The binder covered a mostly helical surface of its target, a Cyanovirin-N domain-containing protein from Zymoseptoria tritici, where charged side chains lay beside aliphatic residues and tyrosines. The binder was an antibody Fv. All structures here were computed, and each gain or loss in binding was inferred from those models, with nothing measured.

Target sequence: MAPIFTYAVAALAFAQSAYAVVYAARCKFGNPLVQNNRITRAVCDLTNEHTTKDGSWHYVEVDNECKYLAGDNPRDQPGWAVFVKYCTYYKGVPDA

Starting Fv: VH: QVQLQESGPGLVKPSETLSLTCAVSGYSISGTATWGWIRQPPGKGLEWIGSIYALQSTKYNPSLKSRVTISVDTSKNQFSLKLSSVTAADTAVYYCAGFDLVIGGNFNWGQGTLVTVSS VL: QSVLTQPPSVSAAPGQKVTISCSGSSSNSGDDYFSWYQQLPGTAPKKLIYDDNKRASGIPDRFSGSKSGTSATLGITGLQTGDEADYYCGTEYSGTKAVFGGGTKLEIK

This is the structural model for those sequences.
């Protein structure tokens, strides 16, 4: 699936950020750690609700993935901190 | 065993605020569940009112959104519903419910409480 | 527009089997976990099925649930006169919302 928002951020970052990369975040549980789809969707929706960046967070049901846009480091996107907050509230391990 | 129990006034005057509380026993409200309210007007189907996630994030039925507030009191292990500016159309049996996002939705609803909106 | 569609009624004889359908729209149902509720006359709804196909505590295995795409199905075998009730499907609090179907009246004839 091609990234929908690959080009969203270019103007604000002196063209250095002309390309945005699509990443997937997940909330994992158990031993071994595996993604819990219900929680990952809930945390994804909560993250989207609490962020206003163009890298909007959205859950893609066909892939069971919480997709978002970031630069070269998936964890530098401001929404990552929000994802971490809610995932850990539910006793999960955040991963991106 | 988890039990949920609604409480509050059974009669509310039009234009006033309907206020209900759900007491949760056998389960910590600060656990991994979401909490919500459902209503059923006499002789009609079930209508979701709203839910609260992570003790603070709320989602409301769009048809009610401007009039609904759901909140949690962790010290009392309770959550509540306020529905403002009520009319006769808000007469219904009100149920509280919980759903554990980690282990699944195997909770019984509360038994329900009838709230009549009448002058 | 209703998000979840159920037939208004179904009927069957004692001992038979019945299925009750719950059809969702593309906007909200393919990604939700389905539940099923039984409401006997004059009583609160009782959860039968959660997470699409898991029986609630104390529910006999003649009740079953399944999901295919955006649709869910409640199956009841070995029908008993005590099964005469209204049956609702609902989506669980799976991230964004909970919605209910309009209900199906099961008549045992």

Heavy and light chain residues carry the prefixes H: and L:, numbered sequentially along each chain. Residues without a prefix, such as the histidine H50, belong to the target. In the starting model, CDR-H1 and CDR-H2 lay against L46, Y86, Y89 and Y90, with H:K59 paired to E49, while CDR-H3 and the light chain gathered around R38. Each candidate was compared with the baseline, the best design up to that point, which was initially the starting Fv.

H:L101Y/L:D51P sharply decreased predicted affinity. H:L101 in CDR-H3 had packed against R38, I39 and Y90, and L:D51 in CDR-L2 had formed a salt bridge with R38. The candidate could not be placed reliably on the target. Tyrosine may have been too large for the leucine's space, and proline removed a charge while constraining the backbone, so either could have been responsible.

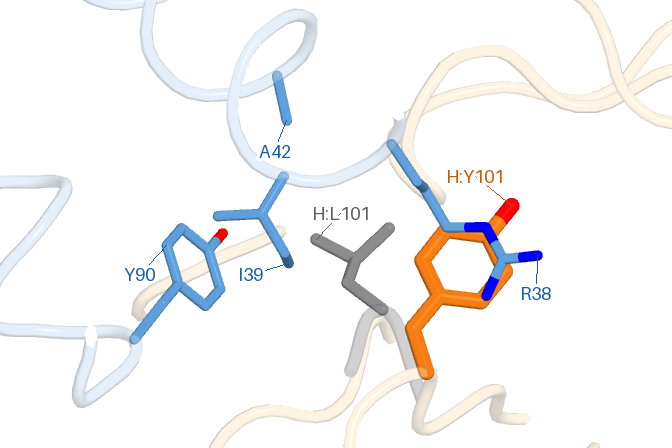
H:L101Y laid onto the earlier pose near R38, I39, A42 and Y90, with the old side chain gray, the new one orange and target residues blue. Throughout, dashed lines are the polar contacts of just the one model drawn; the discussion ignores those that don't recur across predictions.

L:A98V was predicted to diminish binding. This CDR-L3 alanine had no consistent contact with the target, yet the valine version gave only an uncertain pose. The contacts did not explain the result.

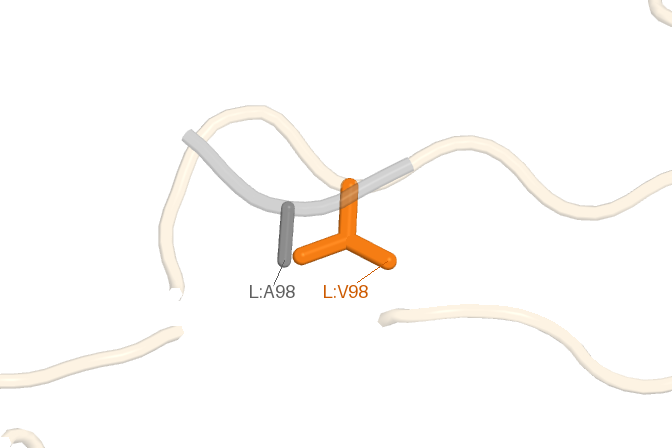
L:A98V, with no target residue close enough to be drawn.

With L:Y33F, predicted affinity decreased. The CDR-L1 tyrosine had rested against R38, and no dependable pose emerged for the phenylalanine. Since the ring was preserved, the hydroxyl may have mattered in these polar surroundings, although it had shown no hydrogen bond to the target.

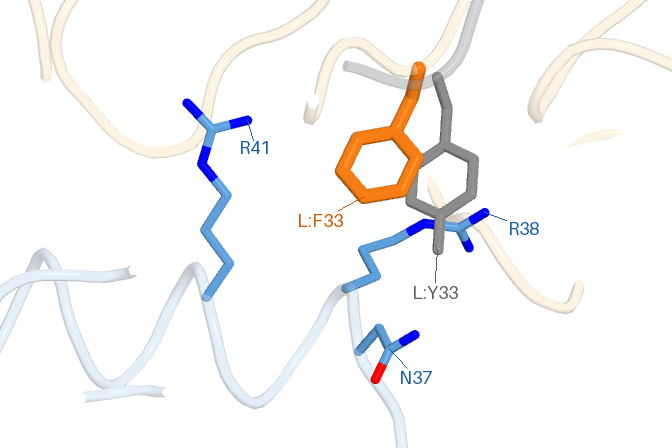
L:Y33F laid onto the earlier pose beside N37, R38 and R41.

H:F99L/L:S94A also lowered predicted affinity. H:F99 in CDR-H3 had packed against R38, whereas L:S94 in CDR-L3 only grazed R41. The new binding mode was unresolved. An aromatic face suits an arginine's flat, charged end in a way leucine cannot, but the loss of the serine hydroxyl could also have contributed.

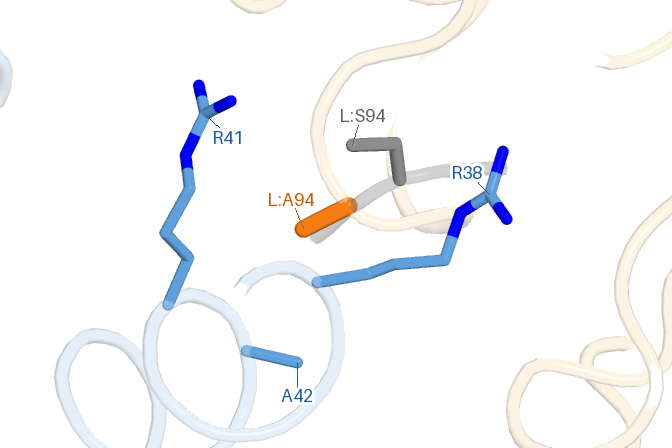
L:S94A with R38, R41 and A42.

H:Q56G was predicted to boost binding strongly. The CDR-H2 glutamine had hydrogen-bonded to Y86, and glycine made no lasting contact of its own. The gains came elsewhere: H:A54 packed against L46, H:T32 reached K91, and L:E92 formed a salt bridge with R38. Removing the side chain, or allowing a backbone turn that glycine adopts easily, probably let the Fv seat better, outweighing the lost hydrogen bond. This candidate became the baseline.

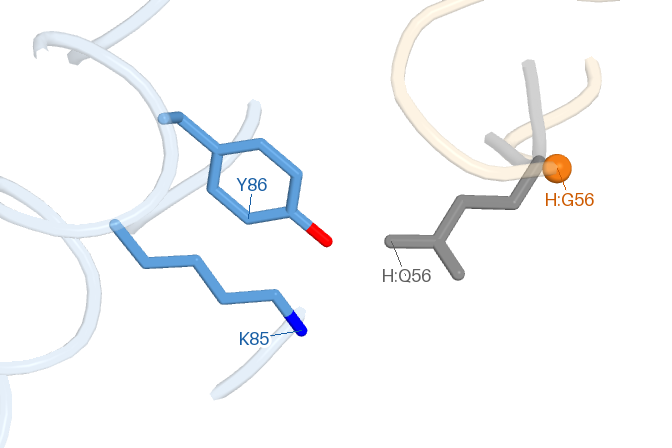
H:Q56G next to K85 and Y86.

At the neighboring position, H:S57V caused a large decrease in predicted affinity. In the new baseline the serine hydrogen-bonded to H50, and with valine the complex was no longer modelled convincingly. Valine has no hydroxyl and branches close to the backbone, which suggested that this spot favored a small polar side chain.

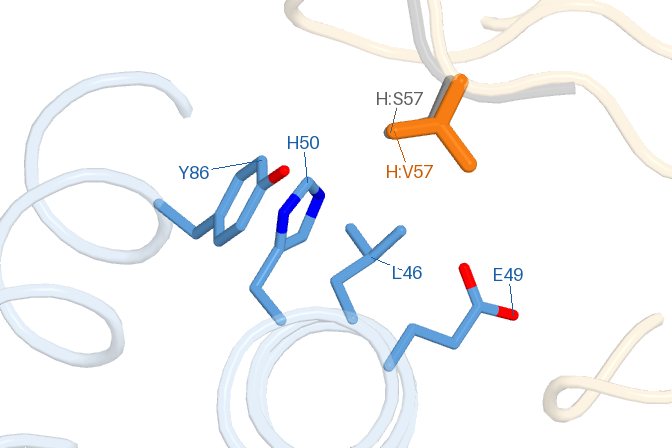
H:S57V among L46, E49, H50 and Y86.

L:E92D left predicted affinity essentially unchanged. Glutamate and aspartate at this CDR-L3 position both formed a salt bridge with R38, whose long, flexible side chain could apparently accommodate the shorter acid. The baseline kept glutamate.

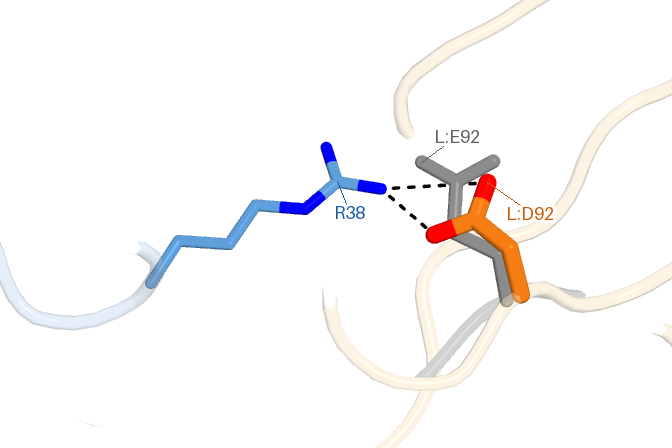
L:E92D facing R38.

Predicted affinity increased with H:L101I/L:A98V. In the baseline, H:L101 packed against R38 and Y90; isoleucine kept those partners and added I39, plausibly because its branching fitted the hydrophobic patch better. L:V98 stayed clear of the target, as alanine had. Meanwhile L:S94 lost its hydrogen bonds to R41 and the R38 backbone, along with its packing on A42. The contacts pointed to isoleucine as the useful change, but it was never tested alone, and the valine's earlier result came from a different baseline. Both mutations were carried forward.

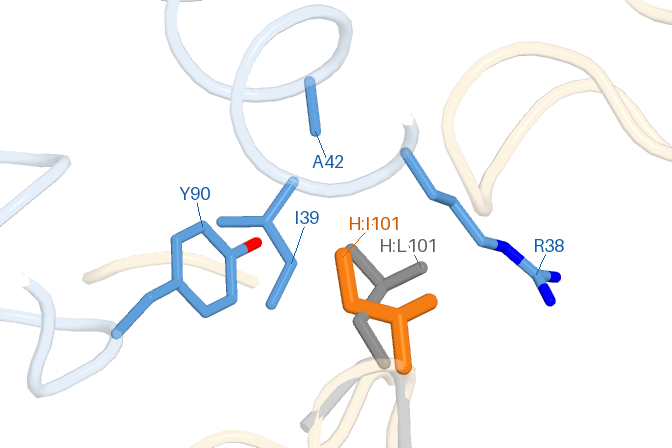
H:L101I with R38, I39, A42 and Y90.

H:S30I in CDR-H1 reduced predicted affinity. Serine had only brushed Y89, while the isoleucine hydrogen-bonded to it through its own backbone. H:V102 also gained packing on F29, and L:S94 regained its bond to the R38 backbone. However, H:A54 came away from Y89 and H:L55 from K85. The new contacts seemed a poor exchange for that CDR-H2 packing.

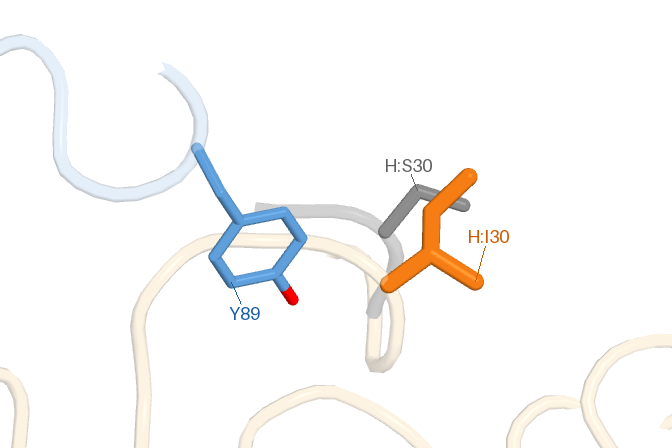
H:S30I beside Y89.

H:A54M/H:S57I was predicted to diminish binding substantially. H:A54 had nestled against L46, Y86 and Y89; methionine kept Y86 and Y89 but traded L46 for Y90. Isoleucine packed against L46 and Y86 in place of the serine's hydrogen bond to H50, and H:L55 lost K85. Added bulk probably displaced CDR-H2. The result agreed with H:S57V, though the share owed to each mutation was unknown.

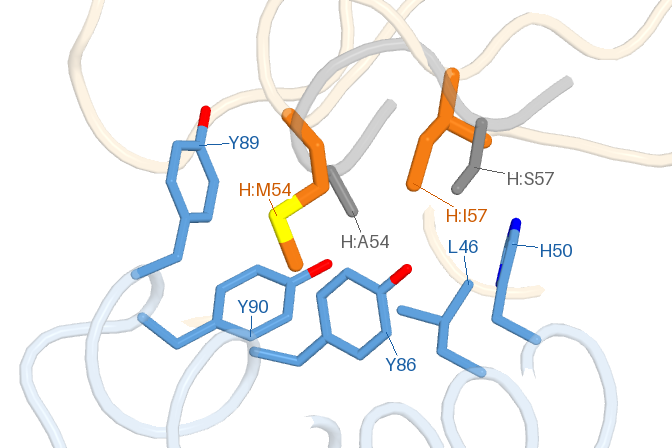
H:A54M/H:S57I with L46, H50, Y86, Y89 and Y90.

For L:D51K/L:E92W, predicted affinity fell. Each acid had formed a salt bridge with R38, and neither replacement held a contact with the target. Lysine also put a positive charge where a negative one had complemented the arginine. H:I101 gained a backbone hydrogen bond to R38, L:D31 packed on N37 and L:S94 bonded to R41, while H:L55 lost K85. These rearrangements apparently could not make up for the missing charge pairing.

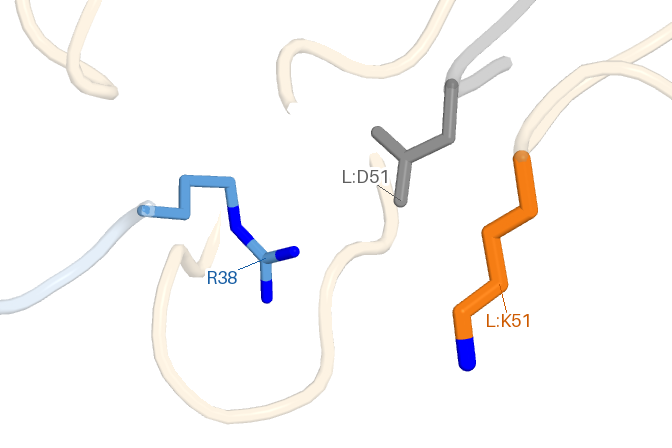
L:D51K near R38.

H:T32G/H:Y53Q brought a steep drop in predicted affinity. H:T32 in CDR-H1 had packed against Y89 and Y90, and H:Y53 in CDR-H2 against L46. No trustworthy pose remained. Glycine removed one packing surface and glutamine made the other flexible and polar, so either or both may have loosened the heavy chain's hold.

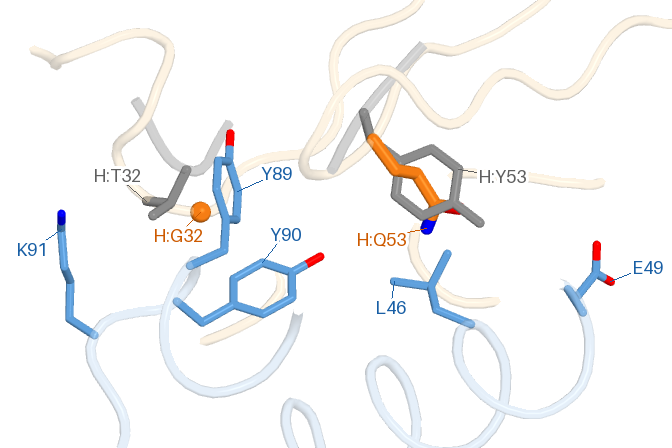
H:T32G/H:Y53Q with L46, E49, Y89, Y90 and K91.

H:A54Y on its own was predicted to diminish binding greatly. The alanine had fitted among L46, Y86 and Y89, and the tyrosine candidate found no well-defined placement. Together with the methionine candidate, this suggested a tight space with room for little more than a methyl group.

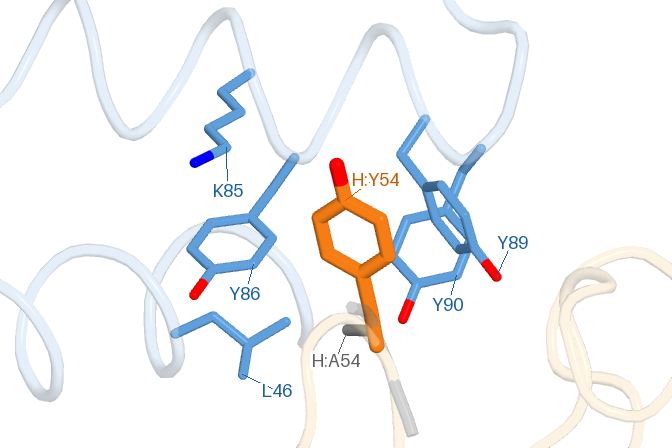
H:A54Y among L46, K85, Y86, Y89 and Y90.

Predicted affinity decreased markedly with H:Y53Q/H:V102R. Glutamine made only glancing contact with L46 and Y90, where tyrosine had packed on L46. In CDR-H3, arginine gave up the valine's packing on Y90 and instead lay against N36 and I39, with a backbone hydrogen bond to N36. H:L55 picked up Y86, but H:A54 lost L46 and H:I101 lost R38. Polar replacements appeared to disturb the packing of both loops, although their separate effects could not be resolved.

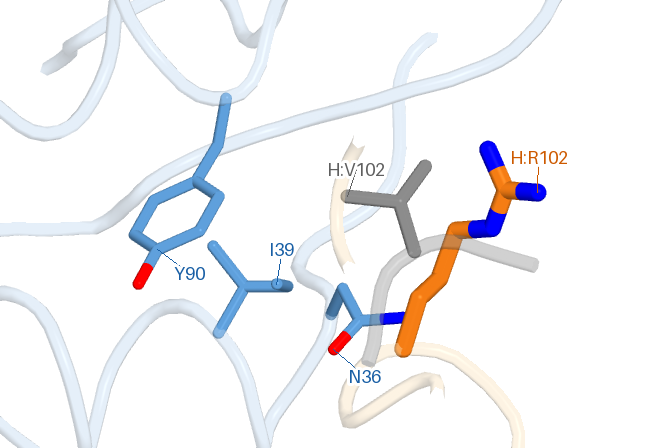
H:V102R with N36, I39 and Y90.

H:Y53I was predicted to weaken binding. Isoleucine packed against Y86 and Y89 instead of the tyrosine's partner, L46. H:A54 lost L46 and Y86 while gaining a backbone hydrogen bond to Y89, and H:L55 moved onto Y86. Hydrophobicity alone thus seemed insufficient, and the tyrosine's ring may have kept CDR-H2 aligned over L46.

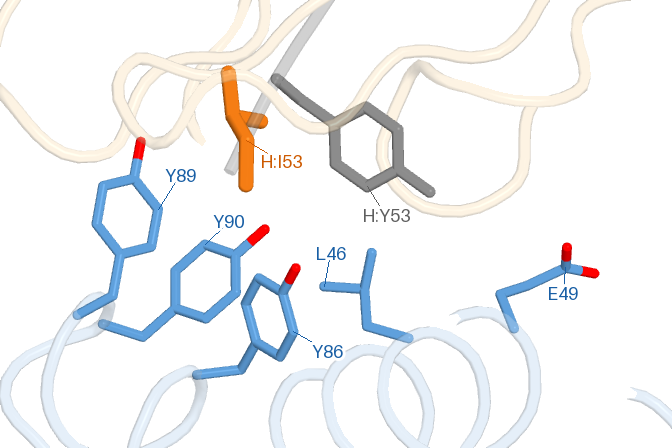
H:Y53I with L46, E49, Y86, Y89 and Y90.

H:L55V/L:S94N decreased predicted affinity by a wide margin. H:L55 had packed on K85 and Y89, whereas the shorter valine lay against L46, Y86 and Y89. H:A54 lost L46 and Y86, and H:S57 switched its hydrogen bond from H50 to E49. L:N94 packed on R38 and bonded to its backbone, where serine had only skimmed A42. H:S30 also gained a backbone bond to Y89, and H:V102 reached F29. The pattern suggested that CDR-H2 had slipped, with valine taking over the alanine's site.

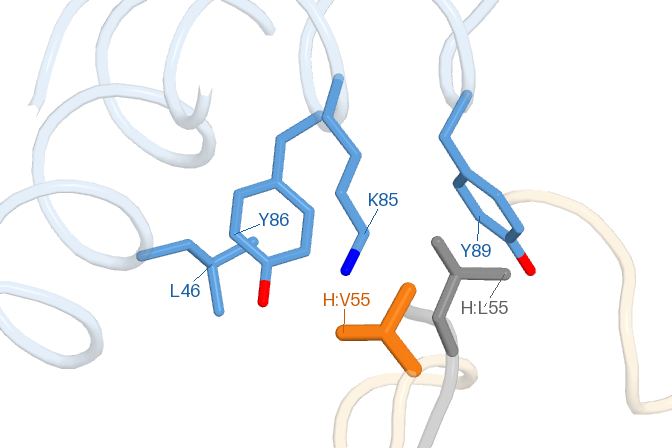
H:L55V with L46, K85, Y86 and Y89.

A large decrease in predicted affinity followed H:K59Y/L:D31W. H:K59 in CDR-H2 had formed a salt bridge with E49, and L:D31 in CDR-L1 had lightly touched R41. The candidate's position on the target was uncertain. Both mutations put bulky, neutral rings in place of charges that complemented the target, and either might have caused the loss.

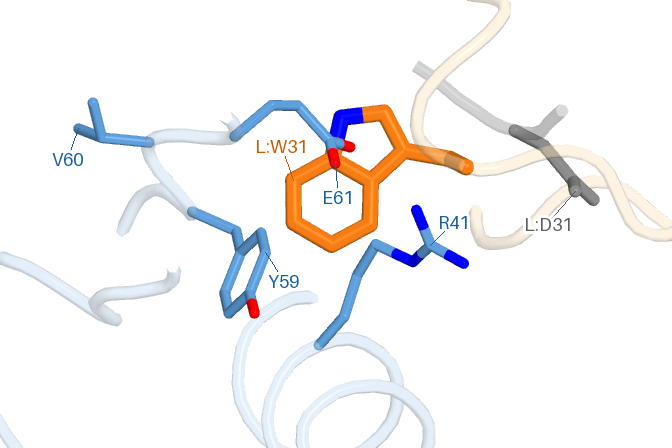
L:D31W laid onto the earlier pose near R41, Y59, V60 and E61.

L:S94N alone was predicted to boost binding. Where serine had made only marginal contact with A42, asparagine hydrogen-bonded to Y90, probably helped by its longer reach. Because the baseline was the same as for H:L55V/L:S94N, that earlier decrease likely came from the valine or from the combination. This candidate became the baseline.

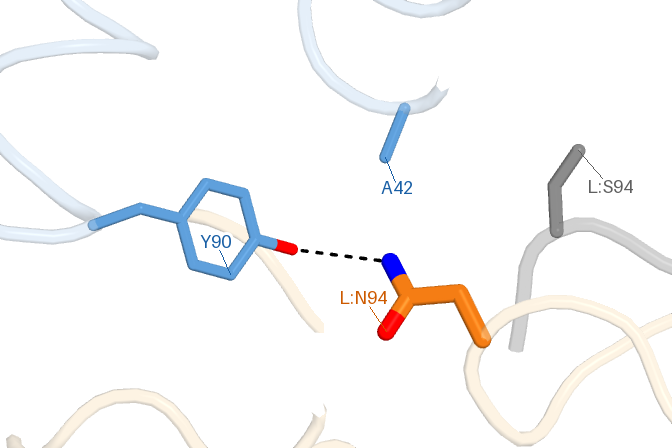
L:S94N with A42 and Y90.

The best design overall was H:Q56G/H:L101I/L:S94N/L:A98V, with much higher predicted affinity than the starting Fv and a confidently modelled interface.

Final Fv: VH: QVQLQESGPGLVKPSETLSLTCAVSGYSISGTATWGWIRQPPGKGLEWIGSIYALGSTKYNPSLKSRVTISVDTSKNQFSLKLSSVTAADTAVYYCAGFDIVIGGNFNWGQGTLVTVSS VL: QSVLTQPPSVSAAPGQKVTISCSGSSSNSGDDYFSWYQQLPGTAPKKLIYDDNKRASGIPDRFSGSKSGTSATLGITGLQTGDEADYYCGTEYNGTKVVFGGGTKLEIK

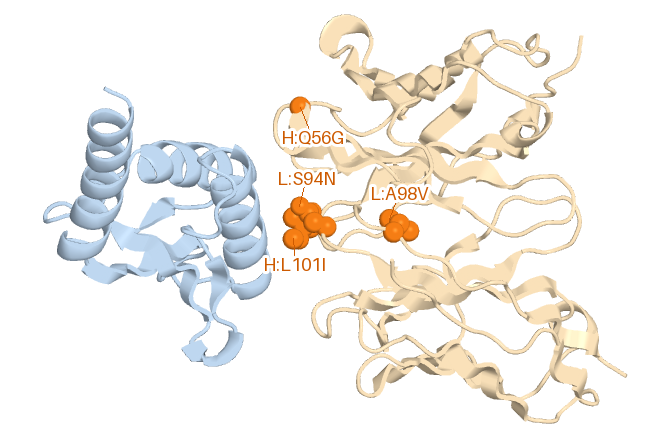
The whole final complex, with the target pale blue, the binder pale orange and side chains that differ from the start as orange spheres.

Across the target surface formed by L46, K85, Y86 and Y89, the predictions favored a closely fitted CDR-H2: aromatic H:Y53, small H:A54, the full reach of H:L55, and glycine at H:56. Beside it, H50 suited the small hydroxyl of H:S57, and E49 paired with positive H:K59. Around I39 and Y90, the favored design offered compact side chains at H:T32, H:I101 and H:V102, with a hydrogen-bonding amide at L:N94.

At R38, the predictions favored acids at L:51 and L:92, the latter either glutamate or aspartate, with aromatic L:Y33 alongside. In the final model L:D31 also paired with R41, despite the like charge of nearby E61, and L:Y93 packed on R41 and hydrogen-bonded to D45. Several of these preferences rested on paired mutations or contacts alone and were less certain. The predictions argued against enlarging H:54, placing branched hydrophobic residues at H:57, removing complementary charges, and gaining new contacts at the cost of shifting CDR-H2 from its seat on L46 and the neighboring tyrosines.